The starting design is a 63-residue minibinder that lays two helices against a bacterial phosphoribosylformylglycinamidine synthase, an enzyme of purine biosynthesis.

Target: MENLEKSYIIEIGLKENLFDAFGNEILNSIKELGFDNFEKVFVYDVYNVYGDVSLQLVKQITKNILLDHVAHNAKIYKYNNKKDEKKPCVEVWYKKQVTDPVAMTAIKAIKDLGIKNDVKIRCGKKYVFSGNNIKKDMIRQISEKILANTLIHDYIIKGI

Starting binder: MSRVQEIQMILDLLQLLFVRFFNRIDRSGSPRSRRRSKASSIEFFRAWRRIQQAVFALLRQLR

This is the structural model for those sequences.
Amino acid sequence: MENLEKSYIIEIGLKENLFDAFGNEILNSIKELGFDNFEKVFVYDVYNVYGDVSLQLVKQITKNILLDHVAHNAKIYKYNNKKDEKKPCVEVWYKKQVTDPVAMTAIKAIKDLGIKNDVKIRCGKKYVFSGNNIKKDMIRQISEKILANTLIHDYIIKGI
Amino acid sequence: MSRVQEIQMILDLLQLLFVRFFNRIDRSGSPRSRRRSKASSIEFFRAWRRIQQAVFALLRQLR
Repeated sequence: MENLEKSYIIEIGLKENLFDAFGNEILNSIKELGFDNFEKVFVYDVYNVYGDVSLQLVKQITKNILLDHVAHNAKIYKYNNKKDEKKPCVEVWYKKQVTDPVAMTAIKAIKDLGIKNDVKIRCGKKYVFSGNNIKKDMIRQISEKILANTLIHDYIIKGI
Repeated sequence: MSRVQEIQMILDLLQLLFVRFFNRIDRSGSPRSRRRSKASSIEFFRAWRRIQQAVFALLRQLR
């Protein structure tokens, strides 16, 4: 059985009662691009935490470092490339060869908490779209023109 | 590069500057300053989404 080491995804999003100014700005940019059929953009910070980790350690990192308990919800699940998404979404990650500034700050915080395990992390954004008659080509244009700089990022379209 | 991407990149780079600052204090600061630096770096990272939301909320108001 191939085990790519223990690997988890942490999704951090705003609580439903809070206004998502970032998601709203993205929606405005989508409209400026000429697409009127988008209703809302949900934005998540995503963290791929892997290496010498357990689910318990990942929960500790989430609770103590990544999550603002007042403003955020978190979902933790084991990394799975085959996960089916129900809504159109885009994940944006730094390319492997590019320094991930968010990952560097996350690793610093993990070490400052006193965690001695060899923890590795990649950080990205996940954008989930709602609206009518959303086509994959629209999502590709939004990704390339609004969400990602393809010189330094990779993006992954799912749920469509 | 979109305005969204530019602002996000600037904010991400500011995170790195904070980390480098805290690392410098950890290496050469007083014991009290080093303890404060470690606590501050954790709290800074935890608050990051609030900082980002505030920046975009301010930009919305300036329109």

The first helix runs from target F22 and I146 past P101 to K108. The second returns from target D112, crosses D45 and H72 on the strands, and ends near E25.

All structures here are computed, as is every verdict on whether a mutation strengthens, weakens or maintains binding; nothing is measured. Each variant is built on the reference, the best design so far, and compared with it. Mutations always name binder residues.

## F45→L + R49→S

In the second helix, binder F45 rests against target Y47, I65, L66, T105 and A106. Binder R49 touches H72 and forms a salt bridge with D45, but lies near the positive K125. The modelled interface improves, and this variant becomes the reference. Leucine keeps those neighbours except Y47, while serine hydrogen-bonds to D45 and still meets H72. Relief of charge repulsion may help, though neither mutation is tested alone.

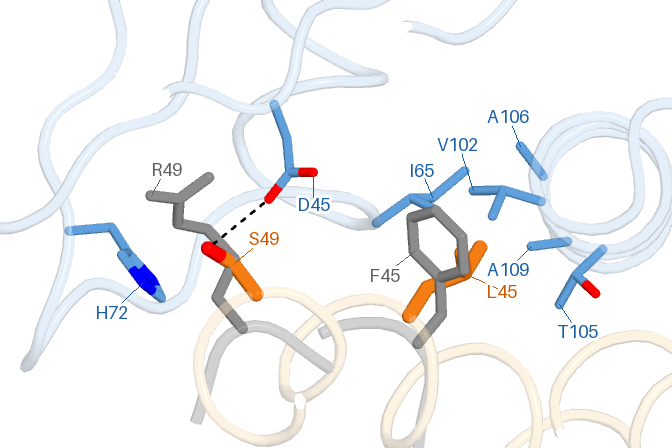
F45→L + R49→S near target D45, I65, H72 and T105, with old side chains gray, new ones orange and target residues blue. Dashes in these pictures mark polar contacts in a single prediction; the text goes by what most predictions agree on, which may be fewer bonds.

## Q15→Y

Binder Q15, in the first helix, touches target P101 and V102 and hydrogen-bonds to T105. The variant is predicted to bind worse and is set aside. Tyrosine keeps the same partners, but binder Q8 loses its hydrogen bond to Y127, and binder V19 loses M104 and T105. In this background, the ring may unsettle its neighbours.

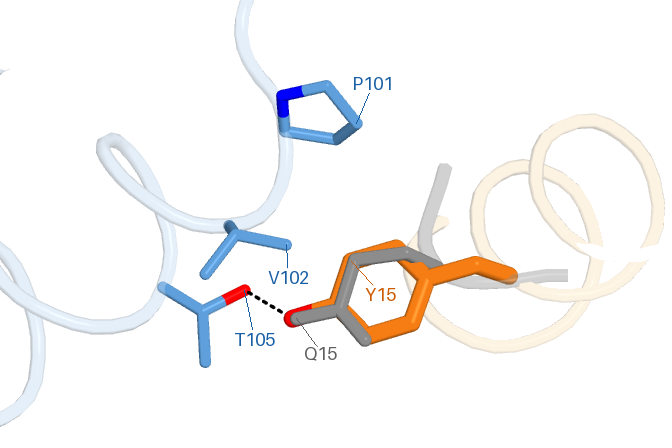
Q15→Y beside target P101, V102 and T105.

## S30→T

Binder S30 sits in the connecting loop, with no lasting target contact. Predicted binding improves, and the mutation is kept. Threonine also stays clear of the target, so the contacts do not explain the gain.

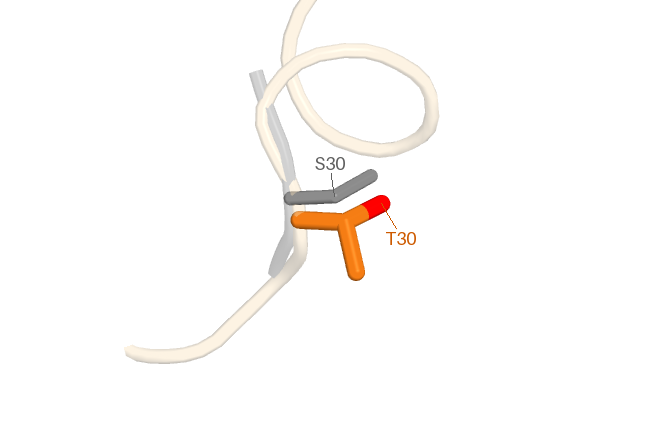
S30→T, with no target residue near enough to be drawn.

## F56→R

Late in the second helix, binder F56 lies against target A21, F22 and E25. The modelled interface deteriorates sharply, leaving no reliable placement for the binder. Although arginine could in principle pair with E25, this patch probably needs a broad nonpolar face.

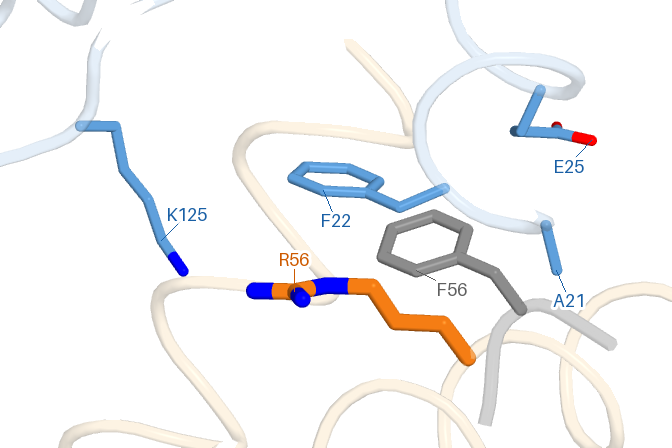
F56→R among target A21, F22, E25 and K125.

## Q8→D + V19→T + S37→E

Binder Q8 touches target F22 and hydrogen-bonds to Y127, binder V19 contacts M104 and T105, and binder S37 grazes K108. This variant is predicted to bind far worse, and its position on the target becomes uncertain. Aspartate may be too short for Y127, and threonine makes a nonpolar contact more polar, but their effects cannot be separated.

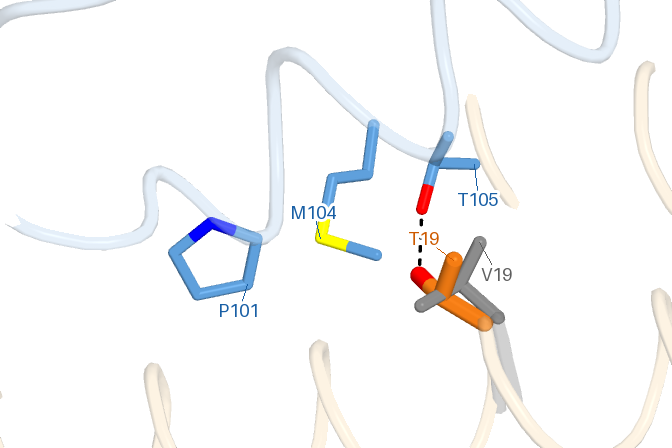
V19→T beside target P101, M104 and T105.

## K38→E + R50→H + Q53→N

Binder K38 lies against target D112, and binder R50 pairs with D68. Binder Q53 touches L14 and hydrogen-bonds to D20 and the backbone of target A21 and F22. Predicted binding falls steeply, with no dependable binding mode. Glutamate could repel D112, and the shorter asparagine may miss glutamine's partners.

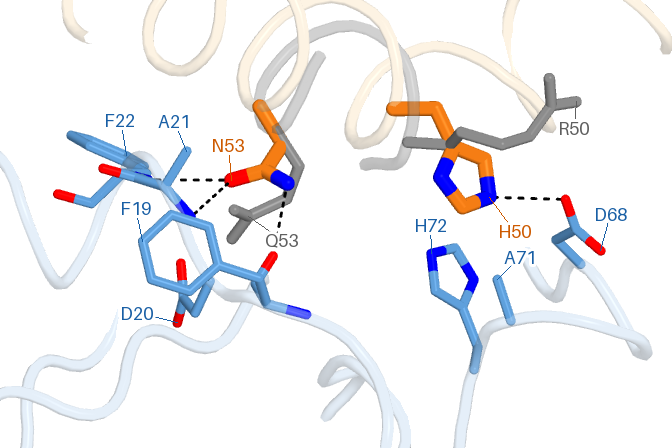
Q53→N and R50→H near target D20, A21, F22 and D68.

## Q15→K + F22→W

Binder Q15 contacts target P101, V102 and T105, while binder F22 leans on K108. The variant is predicted to bind much worse, and no convincing complex emerges. A charge beside the nonpolar P101 and V102, or the bulk of tryptophan, could be responsible.

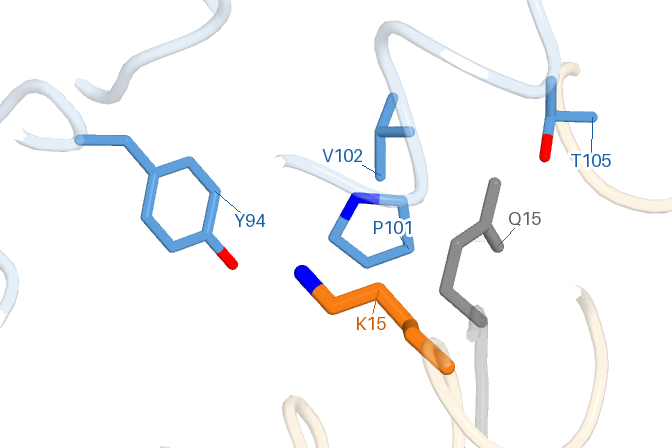
Q15→K near target Y94, P101, V102 and T105.

## V19→F

Binder V19 meets M104 and T105 on a target helix. The modelled interface improves, giving a new reference. Phenylalanine retains both contacts and reaches K108, from which binder F22 and S41 withdraw. The larger nonpolar side chain probably covers this surface more fully.

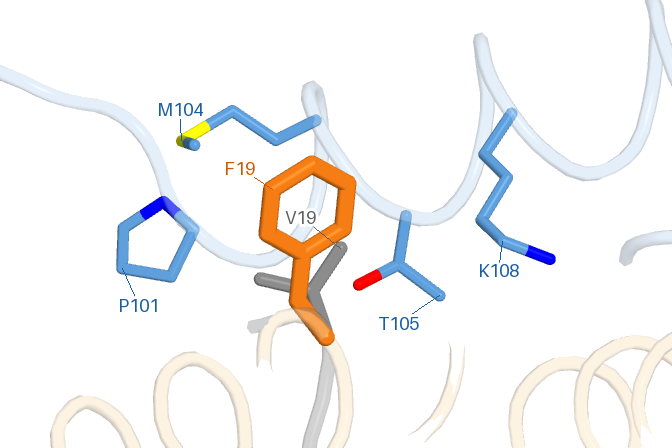
V19→F against target P101, M104, T105 and K108.

## Q52→E

Binder Q52 hydrogen-bonds to both target D45 and K125. With glutamate, the modelled interface deteriorates greatly. A salt bridge forms with K125, but the new charge sits beside the negative D45. An amide can donate a hydrogen bond to one and accept from the other, whereas a carboxylate only accepts.

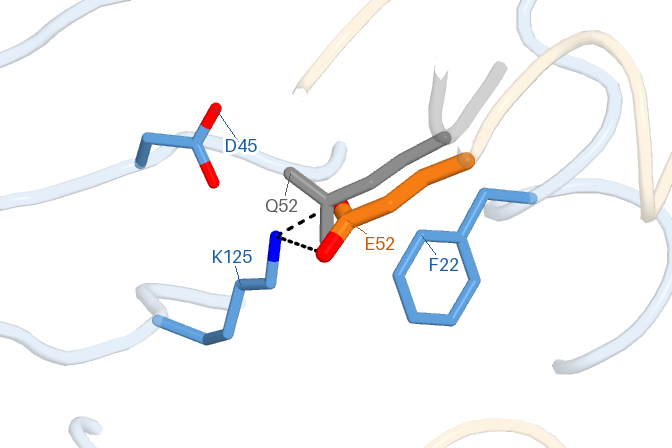
Q52→E near target F22, D45 and K125.

## E6→R + L59→V

Neither binder E6, in the first helix, nor L59, in the second, touches the target consistently. Predicted binding is essentially unchanged, so the reference stays. Arginine makes no steady contact, valine just brushes target E25, and a new salt bridge between binder R63 and target E32 brings no evident benefit.

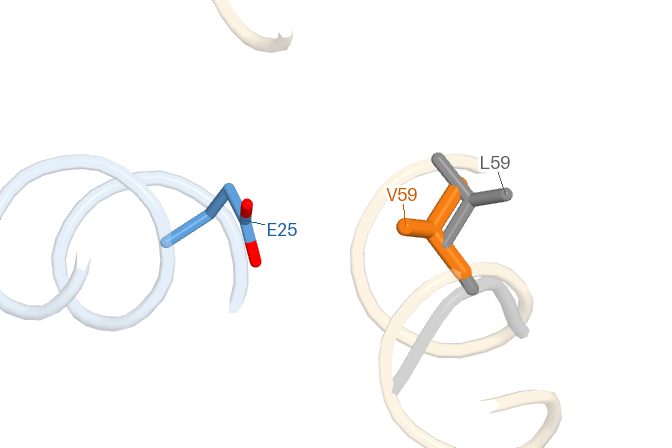
L59→V near target E25.

## Q8→F

Binder Q8 rests on target F22 and hydrogen-bonds to Y127. The variant is predicted to bind far worse. Phenylalanine touches target F22 and K125 but cannot make that hydrogen bond, suggesting that this site needs a polar group with enough reach.

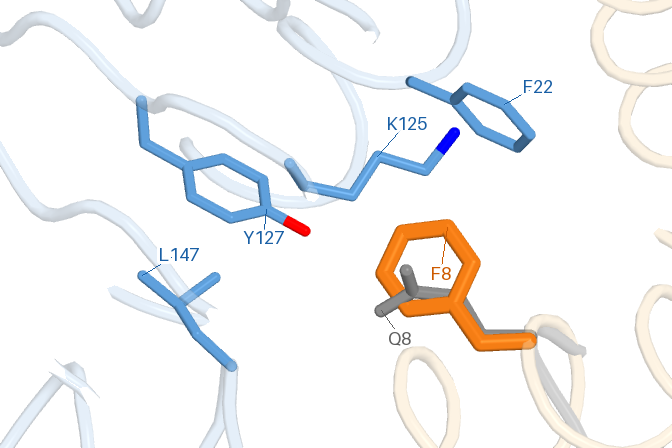
Q8→F among target F22, K125, Y127 and L147.

## Q52→R

Binder Q52 links the oppositely charged target residues D45 and K125. Arginine makes the modelled interface deteriorate severely. It touches target F22 and pairs with D45, but brings positive charge next to K125. This mirrors glutamate: either charge seems to attract one neighbour while repelling the other.

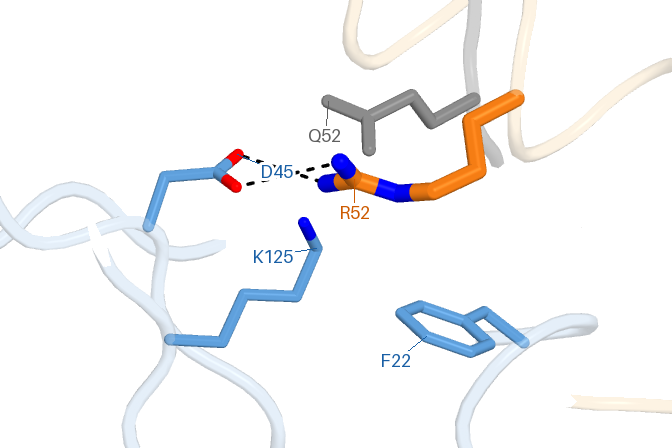
Q52→R near target F22, D45 and K125.

## Q15→Y + F18→V + L59→V

Binder Q15 still contacts target P101, V102 and T105; binder F18 and L59 have no regular target partners. The combination is predicted to bind better and becomes the reference. Tyrosine preserves glutamine's contacts, and both valines stay off the target. Binder F19 shifts from T105 and K108 toward P101. Since Q15→Y alone was unfavorable earlier, its effect may depend on neighbours such as binder V18 and F19, but no mutation can be credited individually.

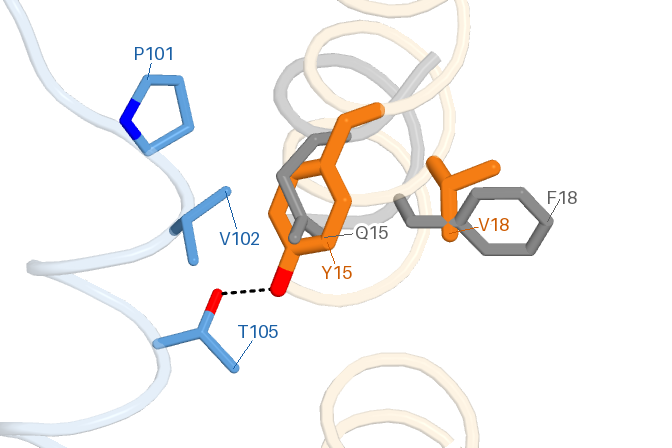
Q15→Y and F18→V near target P101, V102 and T105.

## R50→A

Binder R50 forms a salt bridge with D68 in a target loop. The modelled interface holds about level, and the reference is retained. Alanine only skims target H72, while binder R3 gains a salt bridge with E25. The D68 pairing appears dispensable, perhaps because water competes for it.

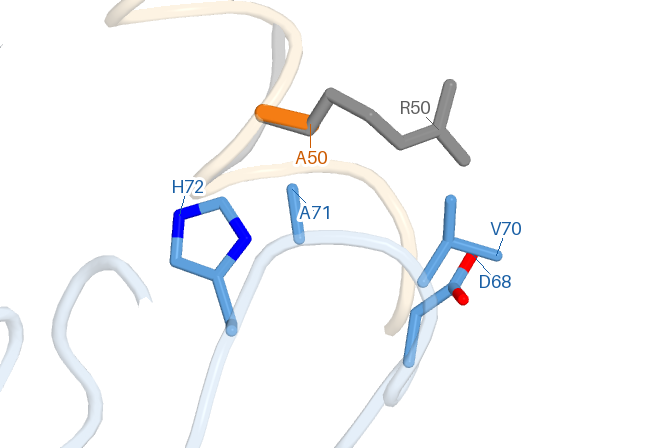
R50→A near target D68, V70, A71 and H72.

## R3→I + R46→L + R60→L

Binder R3 lightly touches target E25. Binder R46 hydrogen-bonds to the N64 backbone and lies along L67 and D68, and binder R60 rests on target F19. Predicted binding drops drastically, and the binder cannot be placed with confidence. Losing R46's backbone bond may matter, as may the overall loss of positive charge near acidic target residues.

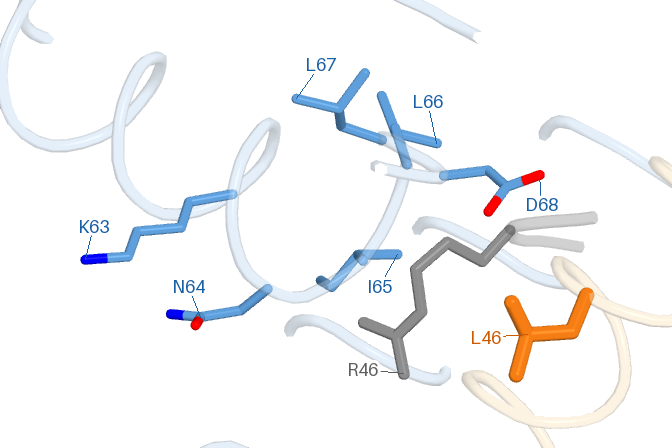
R46→L beside target N64, L67 and D68, with the variant laid onto the earlier design's pose.

## Y15→F + L16→M + S41→D

Binder Y15 contacts target P101 and V102 and hydrogen-bonds to T105. Binder L16 touches P101, and binder S41 grazes T105. The modelled interface deteriorates. Phenylalanine keeps its neighbours but lacks the hydrogen bond, methionine stays on P101, and aspartate pairs with K108 while approaching the negative D112. The missing hydroxyl and the repulsion are both plausible costs.

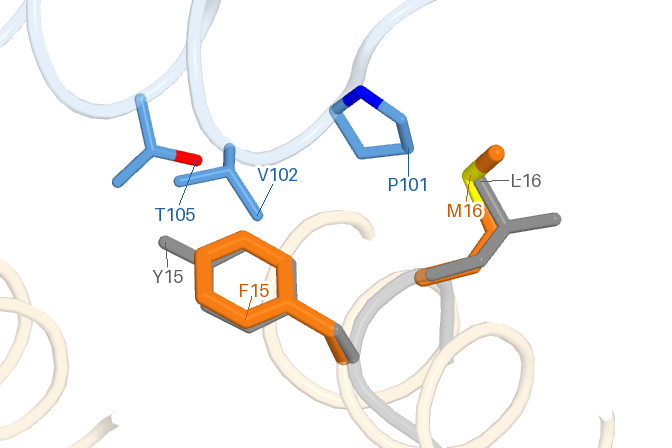
Y15→F and L16→M beside target P101, V102 and T105.

## L16→Y + F56→L + A57→F

Binder L16 sits on target P101, binder F56 covers target A21, F22 and E25, and binder A57 scarcely reaches A21. The variant is predicted to bind much worse. Tyrosine hardly meets P101, leucine keeps the same partners with a smaller surface, and the new phenylalanine takes over target F19 from binder R60. The hydrogen bonds from binder Q8 to Y127 and Q52 to D45 disappear, suggesting a disturbed fit that cannot be traced to one mutation.

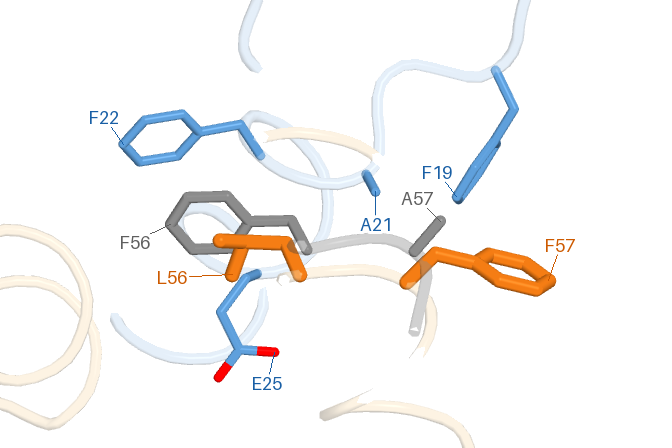
F56→L and A57→F near target F19, A21, F22 and E25.

## What the target asks of a binder

The best design carries Q15→Y + F18→V + V19→F + S30→T + F45→L + R49→S + L59→V. It has a confidently modelled interface and is predicted to bind far better than the start.

Final binder: MSRVQEIQMILDLLYLLVFRFFNRIDRSGTPRSRRRSKASSIEFLRAWSRIQQAVFALVRQLR

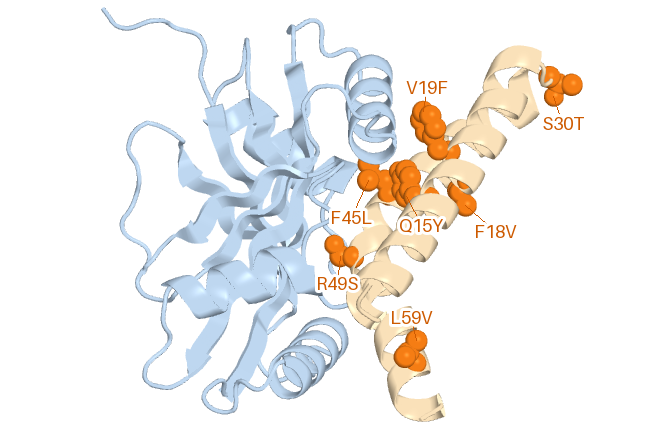
The final complex, with the target pale blue, the binder pale orange and side chains that differ from the start as orange spheres.

The predictions favor nonpolar cover for the target's helices: binder F56 over target A21 and F22, binder F19 over P101 and M104, and binder L45 against L66 and A106. Between these patches they favor neutral hydrogen-bonding groups, especially binder Q52 between D45 and K125, and binder Q8 at Y127.

Evidence from combined mutations also supports a small polar residue at binder position 49 and keeping Q53 and R46 for their bonds to the target backbone. Position 15 appears to suit a neutral side chain that hydrogen-bonds to T105, with tyrosine favored only in context. Binder positions 6, 50 and 59 tolerate some change.

The predictions argue against either charge at binder position 52, arginine at 56 and phenylalanine at 8. Where the target sets opposite charges side by side, a new salt bridge is not expected to pay for the repulsion that comes with it.